The target is UDP-N-acetylglucosamine transferase subunit ALG13 from Nematocida ausubeli.

Target sequence: MRLVITTGSFGFNQLIDRIILSIDIISLQYNEIYIQYGMKEPESLKNLCLDGIPVRIHKVRYYSDINEFVMGADLIITHGGTGTVISLLGNTSLLGNIPFIVIPNKELINNHQVEYCDSISSDIFVSDLDSVVNDILKGGVQKRRLGLSESLWAEEIMPYL

Starting nanobody binder, numbered sequentially along the chain: EVQLVESGGGLVQPGGSLRLSCAASGRTSRINEIGWFRQAPGQEREFVALITWRSGGTDYSDSAKGRFTISRDNAKNTVYLQMNSLKPEDTGVYFCAADLISPSAGLYWGQGTQVTVSS

Modelled complex:
């Protein structure tokens, strides 16, 4: 199975570090992992040694299109940037029903991203760094996706942001 | 798409203050976050401060907390970094960077402004 991890343009090193620490367990279910790391590559990813672990790691700093980047994924873990979540929620025809889990980056943002995710939590699965490995192993079973209409987006979501 | 121009850098004595500006132009309605980063000679760029464009939420590095304040003026599409109690360790090139609401991940960088704190 393919796991895809996004950390936004600024990066989210704690998320990547948590994934790398548990790579042996995660690799039992996901033999291909894509990691987008943003502005600064964490040392855990730079120095990653996979000796004897049957997993392929693909690292990229940036991507031009989230929909193309996540294509073929079985699970998506995302930092929950507004543009990323909007794109994942709005593209039901291309991505199908690929499950995704939002892990807010509390290190960089004064909880505004968490407040946004909580406001739509009935439609997405929001988790945290302590739970993310267990959530990956469970395949995000409590996830939902919405097809967004332009009017629903304009009336219910954009004013909050 | 989005252009960022920093200004307000210069030479200042320790204990002094500077106010940096980051003027955004182009498709500014798509700005999600703007951050300030700095780079000393021979060092990597380090995070200084971040502001969310629409909600105004802020975050700071440990070295900036209590001394620096990030703010925005939406009417001018400009972000400010007020730097007080400057130290020689604050010397470097200061860059602003913008993240956009888009299906992509990538930063739009300004060209930087030099800040020098020296007696």

All structures and outcomes here are model predictions, and none comes from an experiment.

Trial 1. What happens with the binder swaps Ser55Gly, Ala105Leu and Gly106Arg? In CDR2, Ser55 rests against target His112. In CDR3, Ala105 and Gly106 use their backbones to hydrogen-bond with target Tyr63 and Ser9, respectively.

Prediction: The set is neutral, and the starting design remains the running best. The variant has no reliable placement on the target, so its contacts cannot be read.

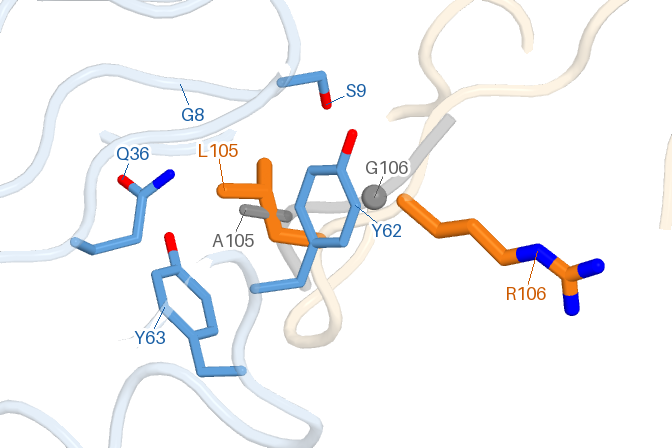
Ala105Leu and Gly106Arg near target Ser9, Tyr62 and Tyr63, with old side chains gray, new ones orange and target residues blue. Dashes in these pictures mark polar contacts in a single prediction; a bond that most other predictions lack is treated as absent in the text.

Trial 2. How do Gly56Gln and Ser104Ala fare? Gly56 in CDR2 has no lasting contact with the target, while Ser104 in CDR3 lies against target Ser64.

Prediction: The pair is beneficial and gives a new running best. Gln56 finds no steady partner, Ala104 still meets target Ser64, and binder Ser55 leaves target His112. These contacts do not explain the gain.

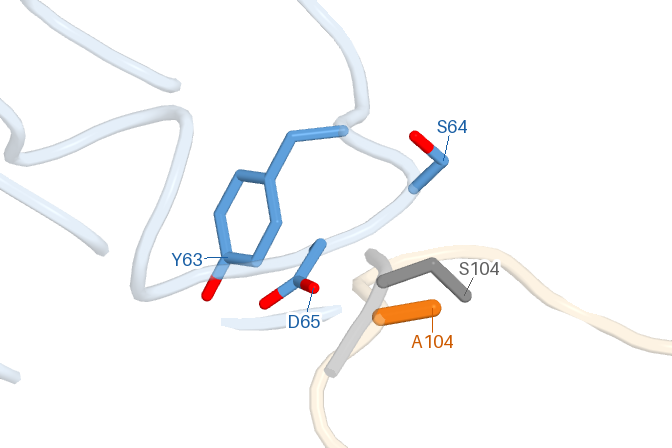
Ser104Ala beside target Tyr63, Ser64 and Asp65.

Trial 3. What follows from Asp59Val, Pro103Leu and Leu107Lys? Asp59 in CDR2 touches target Leu108. In CDR3, Pro103 meets target Asp65 and hydrogen-bonds backbone to backbone with target Ile66, while Leu107 covers target Ser9 and Phe10.

Prediction: This combination is strongly deleterious and is dropped, with no dependable binding mode. Losing proline may loosen the loop, and lysine brings a charge against an aromatic ring's largely nonpolar surroundings.

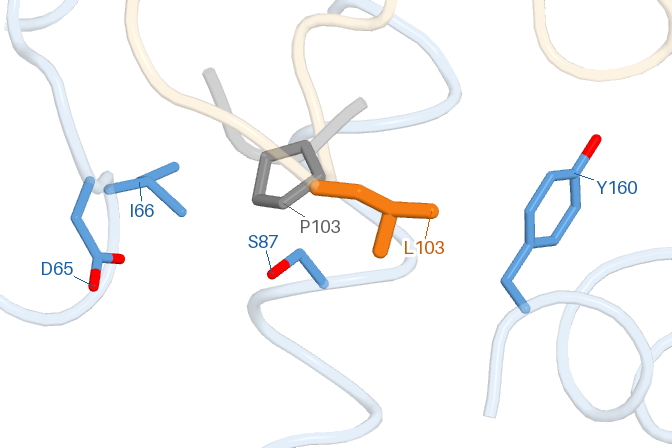
Pro103Leu with target Asp65, Ile66, Ser87 and Tyr160.

Trial 4. What about Gly35Asp with Asp99Asn? Gly35 in CDR1 grazes target Phe10. Asp99 in CDR3 hydrogen-bonds to target Ser9 and sits against both it and Phe10.

Prediction: The effect is strongly deleterious, so neither swap is kept. The model settles on no clear complex. Asp35 may crowd a charge beside the target's ring, and neutral Asn99 may be a weaker partner for its serine.

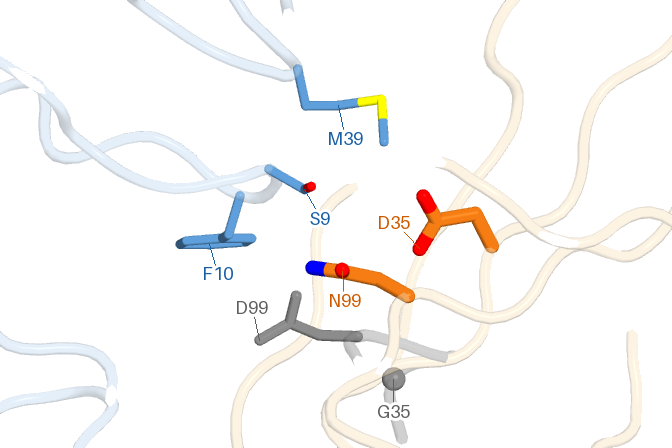
Asp99Asn and Gly35Asp near target Ser9, Phe10 and Met39.

Trial 5. How does CDR3 respond to Ile101Ser and Ala104Met? Ile101 only brushes target Gly83 and Leu161, and Ala104 contacts target Ser64.

Prediction: Together they are deleterious, and the running best stands. The variant's placement is uncertain. Isoleucine may help support the loop, or methionine may need more room than this site offers.

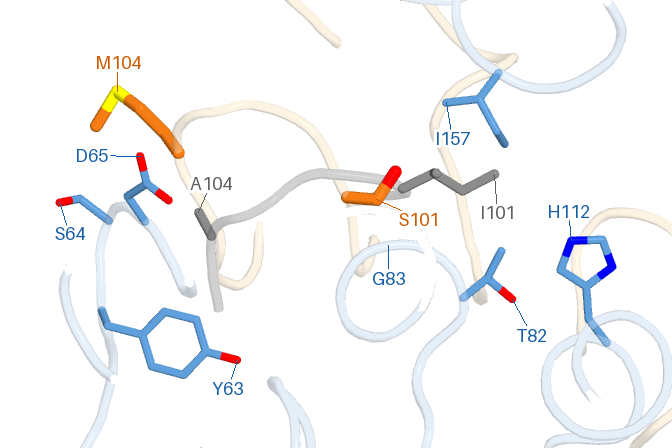
Ile101Ser and Ala104Met laid onto the earlier design's pose, near target Ser64, Gly83 and Ile157.

Trial 6. What do Asn32Gln, Leu50Phe and Pro103Trp do? Asn32 in CDR1 lightly touches target His112 and Gln113. Leu50 in CDR2 nestles against target Phe10 and Leu108, and Pro103 lies along target Asp65 and Ile66.

Prediction: The trio is strongly deleterious and is discarded. No trustworthy pose emerges. Every side chain grows, so crowding is plausible, and the loop again loses its proline.

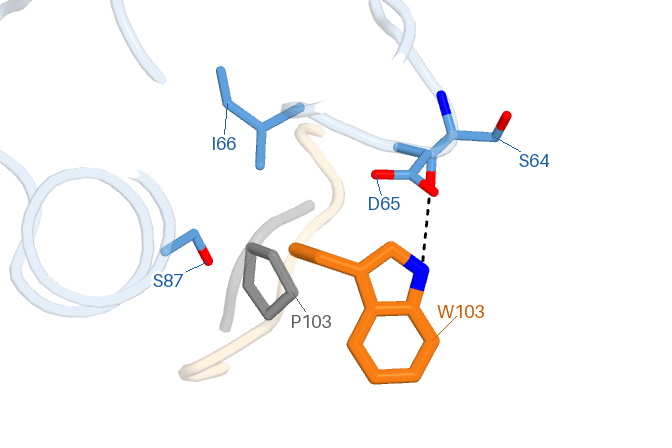
Pro103Trp beside target Ser64, Asp65, Ile66 and Ser87.

Trial 7. What comes of Asp99Glu and Ala104Val? Asp99 hydrogen-bonds to target Ser9, and Ala104 rests on target Ser64.

Prediction: The pair proves deleterious and is set aside, without a well-defined complex. Glutamate keeps the charge but may overshoot the serine. Valine, like methionine before it, may be too bulky at 104.

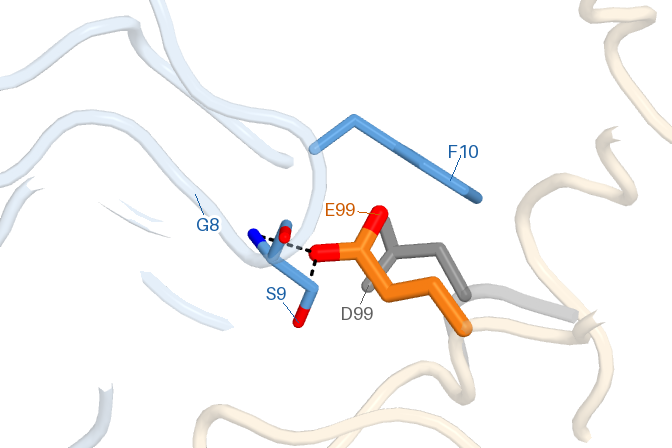
Asp99Glu with target Gly8, Ser9 and Phe10.

Trial 8. Where do Gly57Ala and Leu107Met lead? Gly57 in CDR2 holds no consistent target contact, and Leu107 lies over target Ser9 and Phe10.

Prediction: They are deleterious, leaving the running best unchanged and the variant's pose unresolved. Methionine is also hydrophobic, but its flexible, unbranched chain may fit less snugly than leucine.

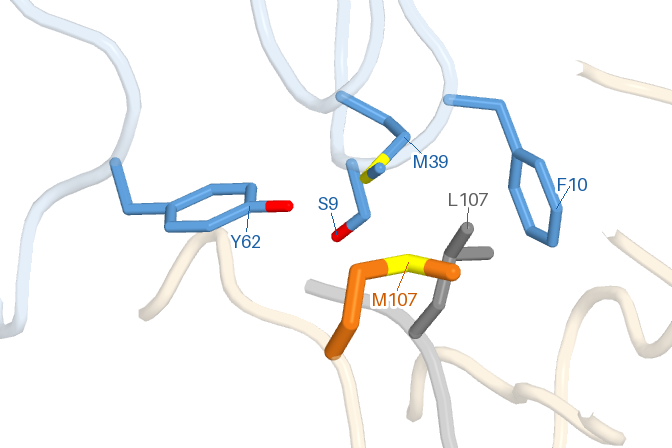
Leu107Met near target Ser9, Phe10, Met39 and Tyr62.

Trial 9. What is the effect of Asp59Ala, Asp99Ala and Leu107Glu? Asp59 meets target Leu108, while Asp99 and Leu107 share target Ser9 and Phe10.

Prediction: It is strongly deleterious, and nothing carries forward. The model cannot place the variant with confidence. Alanine at 99 has no side-chain hydrogen bond to offer, and glutamate at 107 probably suits the target's phenylalanine poorly.

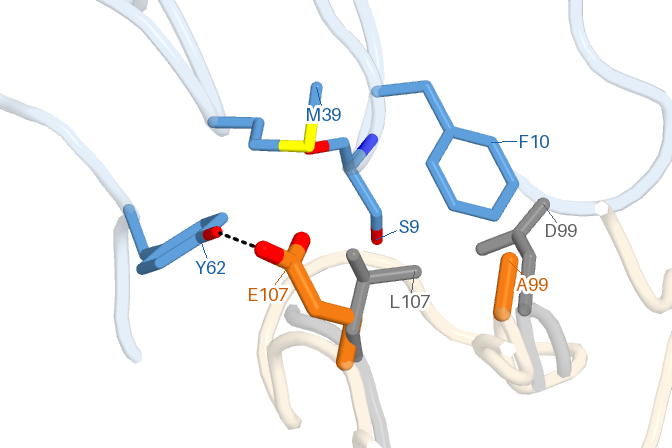
Leu107Glu and Asp99Ala near target Ser9, Phe10, Met39 and Tyr62.

Trial 10. How does Gly57Ala fare alongside Gly106Phe? Gly57 has no regular partner, and the backbone of Gly106 hydrogen-bonds to target Ser9.

Prediction: This pair is beneficial and becomes the running best. Ala57 reaches target Asn110, and binder Thr52 now meets target His112. Phe106 keeps the backbone bond and leans on target Tyr62, an aromatic pairing that may help. Since Gly57Ala appears in both trials, methionine looks the likelier problem in trial 8.

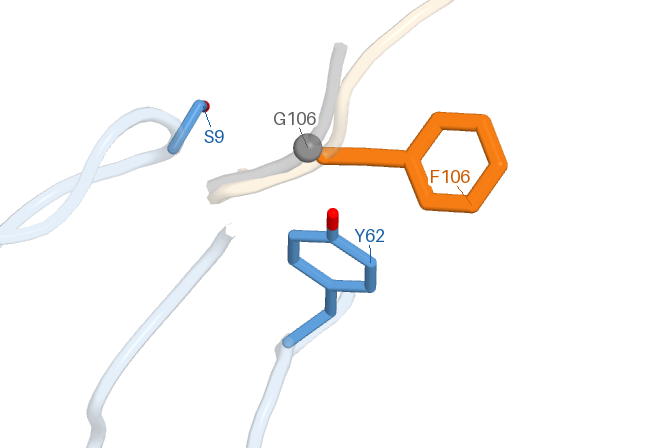
Gly106Phe with target Ser9 and Tyr62.

Trial 11. What happens with Asp99Tyr and Leu107Val? Asp99 still hydrogen-bonds to target Ser9, and Leu107 spans target Ser9, Phe10 and Met39.

Prediction: A strongly deleterious result rules the pair out, and no credible pose is found. Tyrosine may be too large for the aspartate's place, and valine too short to cover the hydrophobic patch.

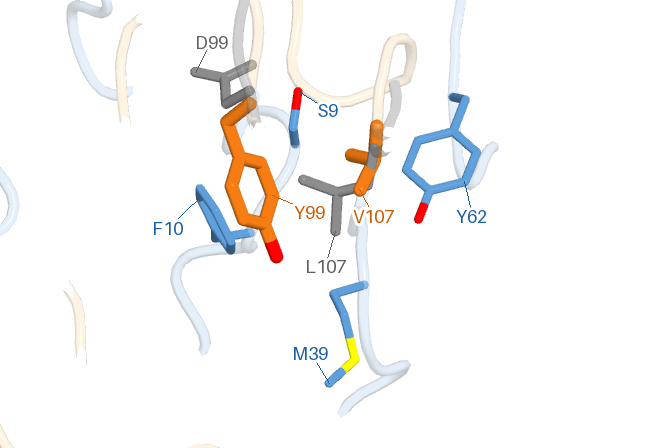
Leu107Val and Asp99Tyr laid onto the earlier design's pose, near target Ser9, Phe10 and Met39.

Trial 12. How does CDR2 take Leu50Phe and Asp59Asn? Both original residues touch target Leu108, and Leu50 also contacts target Phe10.

Prediction: These swaps are strongly deleterious and are not retained. The binding mode is unclear. Leu50Phe also features in trial 6, which suggests that a ring fits badly here, though neither trial isolates it.

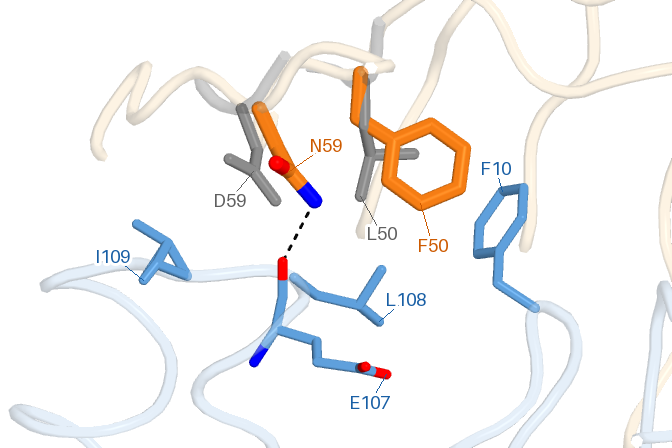
Asp59Asn and Leu50Phe near target Phe10, Glu107, Leu108 and Ile109.

Trial 13. What results from Thr52Asp, Asp59Leu and Ala105Leu? In CDR2, Thr52 touches target His112 and Asp59 touches target Leu108. Ala105 sits against target Gly8 and Tyr63, sharing a backbone hydrogen bond with the tyrosine.

Prediction: The set is strongly beneficial and takes over as the running best, with the binder shifting on the target. Asp52 hydrogen-bonds to both the side chain and backbone of target Thr82 and lies against target Lys106. Leu59 meets target Asn105. Leu105 keeps alanine's contacts and extends to target Gln36 and Tyr62.

Elsewhere, binder Asn32 gains hydrogen bonds to the target's Gly83 backbone and Thr84, while Ala57 leaves target Asn110 and Phe106 loses its bond to target Ser9. New polar anchors and fuller packing probably outweigh these losses. No single swap can be credited, and Ala105Leu was also part of the neutral set in trial 1.

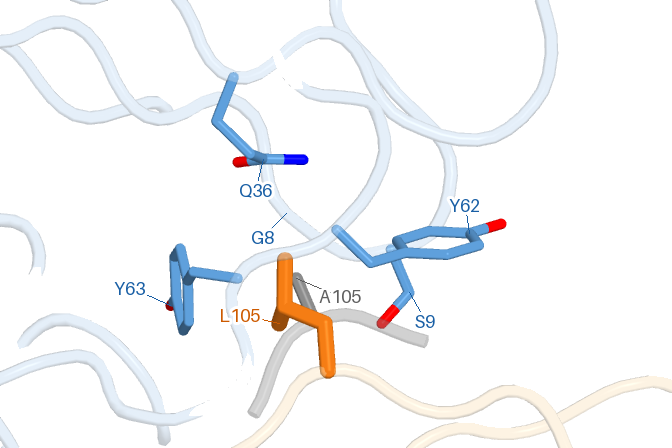
Ala105Leu among target Gly8, Ser9, Gln36, Tyr62 and Tyr63.

Trial 14. What if Gln56Gly, Ala57Gly and Phe106Gly restore the original glycines? Gln56 skims target Gln113, Ala57 rests on target Lys106 and Leu108, and Phe106 hardly reaches target Ser9.

Prediction: The reversion is deleterious, so the running best holds. Gly56 only grazes target His112, and Gly57 target Leu108 and His112. Gly106 regains its bond to target Ser9, binder Ser55 meets target His112, and Leu59 meets target Glu107. However, binder Asn32 loses its bond to target Thr84, and binder Glu33 loses its hold on target His79 and Lys106. More flexible loops may position these polar groups less well.

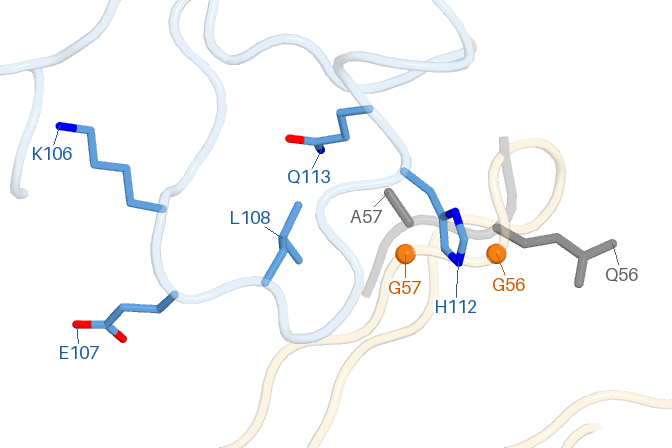
Ala57Gly and Gln56Gly near target Lys106, Leu108, His112 and Gln113.

Trial 15. What do Ser55Phe and Leu105Tyr bring? Ser55 is in faint contact with target Thr82, Leu108 and Gln113. Leu105 fits among target Gly8, Gln36, Tyr62 and Tyr63.

Prediction: The outcome is strongly deleterious, and both swaps are dropped. The variant lacks a convincing pose. Either aromatic ring could overfill its site.

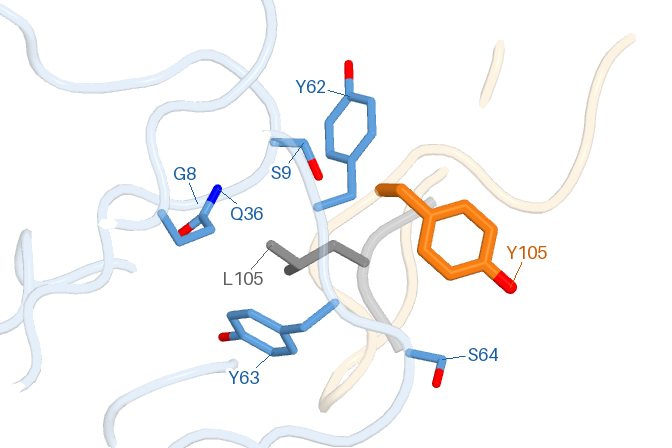
Leu105Tyr with target Gly8, Gln36, Tyr62 and Tyr63.

The overall best is the design from trial 13, carrying Thr52Asp, Gly56Gln, Gly57Ala, Asp59Leu, Ser104Ala, Ala105Leu and Gly106Phe. It is predicted to be far better than the start, with moderate confidence in the modelled interface.

Final sequence: EVQLVESGGGLVQPGGSLRLSCAASGRTSRINEIGWFRQAPGQEREFVALIDWRSQATLYSDSAKGRFTISRDNAKNTVYLQMNSLKPEDTGVYFCAADLISPALFLYWGQGTQVTVSS

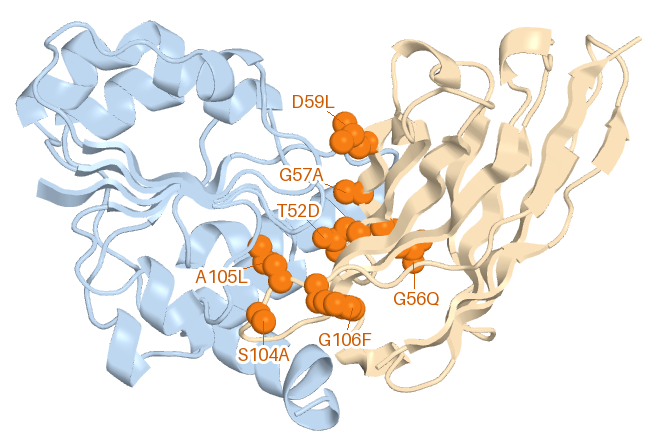
The whole final complex, with the target pale blue, the binder pale orange and side chains that differ from the start as orange spheres.

The predictions favor hydrophobic cover for target Phe10 and Met39, supplied by binder Phe37, Leu50, Leu107 and Trp109. Beside this patch, they favor the short acid Asp99 for target Ser9 and a salt bridge from framework Glu44 to target Lys40. Along target residues 62 to 66, they favor backbone hydrogen bonds from binder Pro103 and Leu105, a small side chain at 104, and leucine against the tyrosines.

The target stretch from His79 to Thr84 suits polar partners in the model: binder Asn32, Glu33 and Asp52, with Glu33 also forming a salt bridge to target Lys106. Nearby, binder Ala57, Thr58 and Leu59 line the target loop from Asn105 to Ile109.

Because the swaps always come in groups, the cautions are tentative. The predictions favor keeping binder Asp99, Pro103 and Leu107, and avoiding aromatic rings at 50, 55 and 105, larger side chains at 104, and a joint return to glycine at 56, 57 and 106.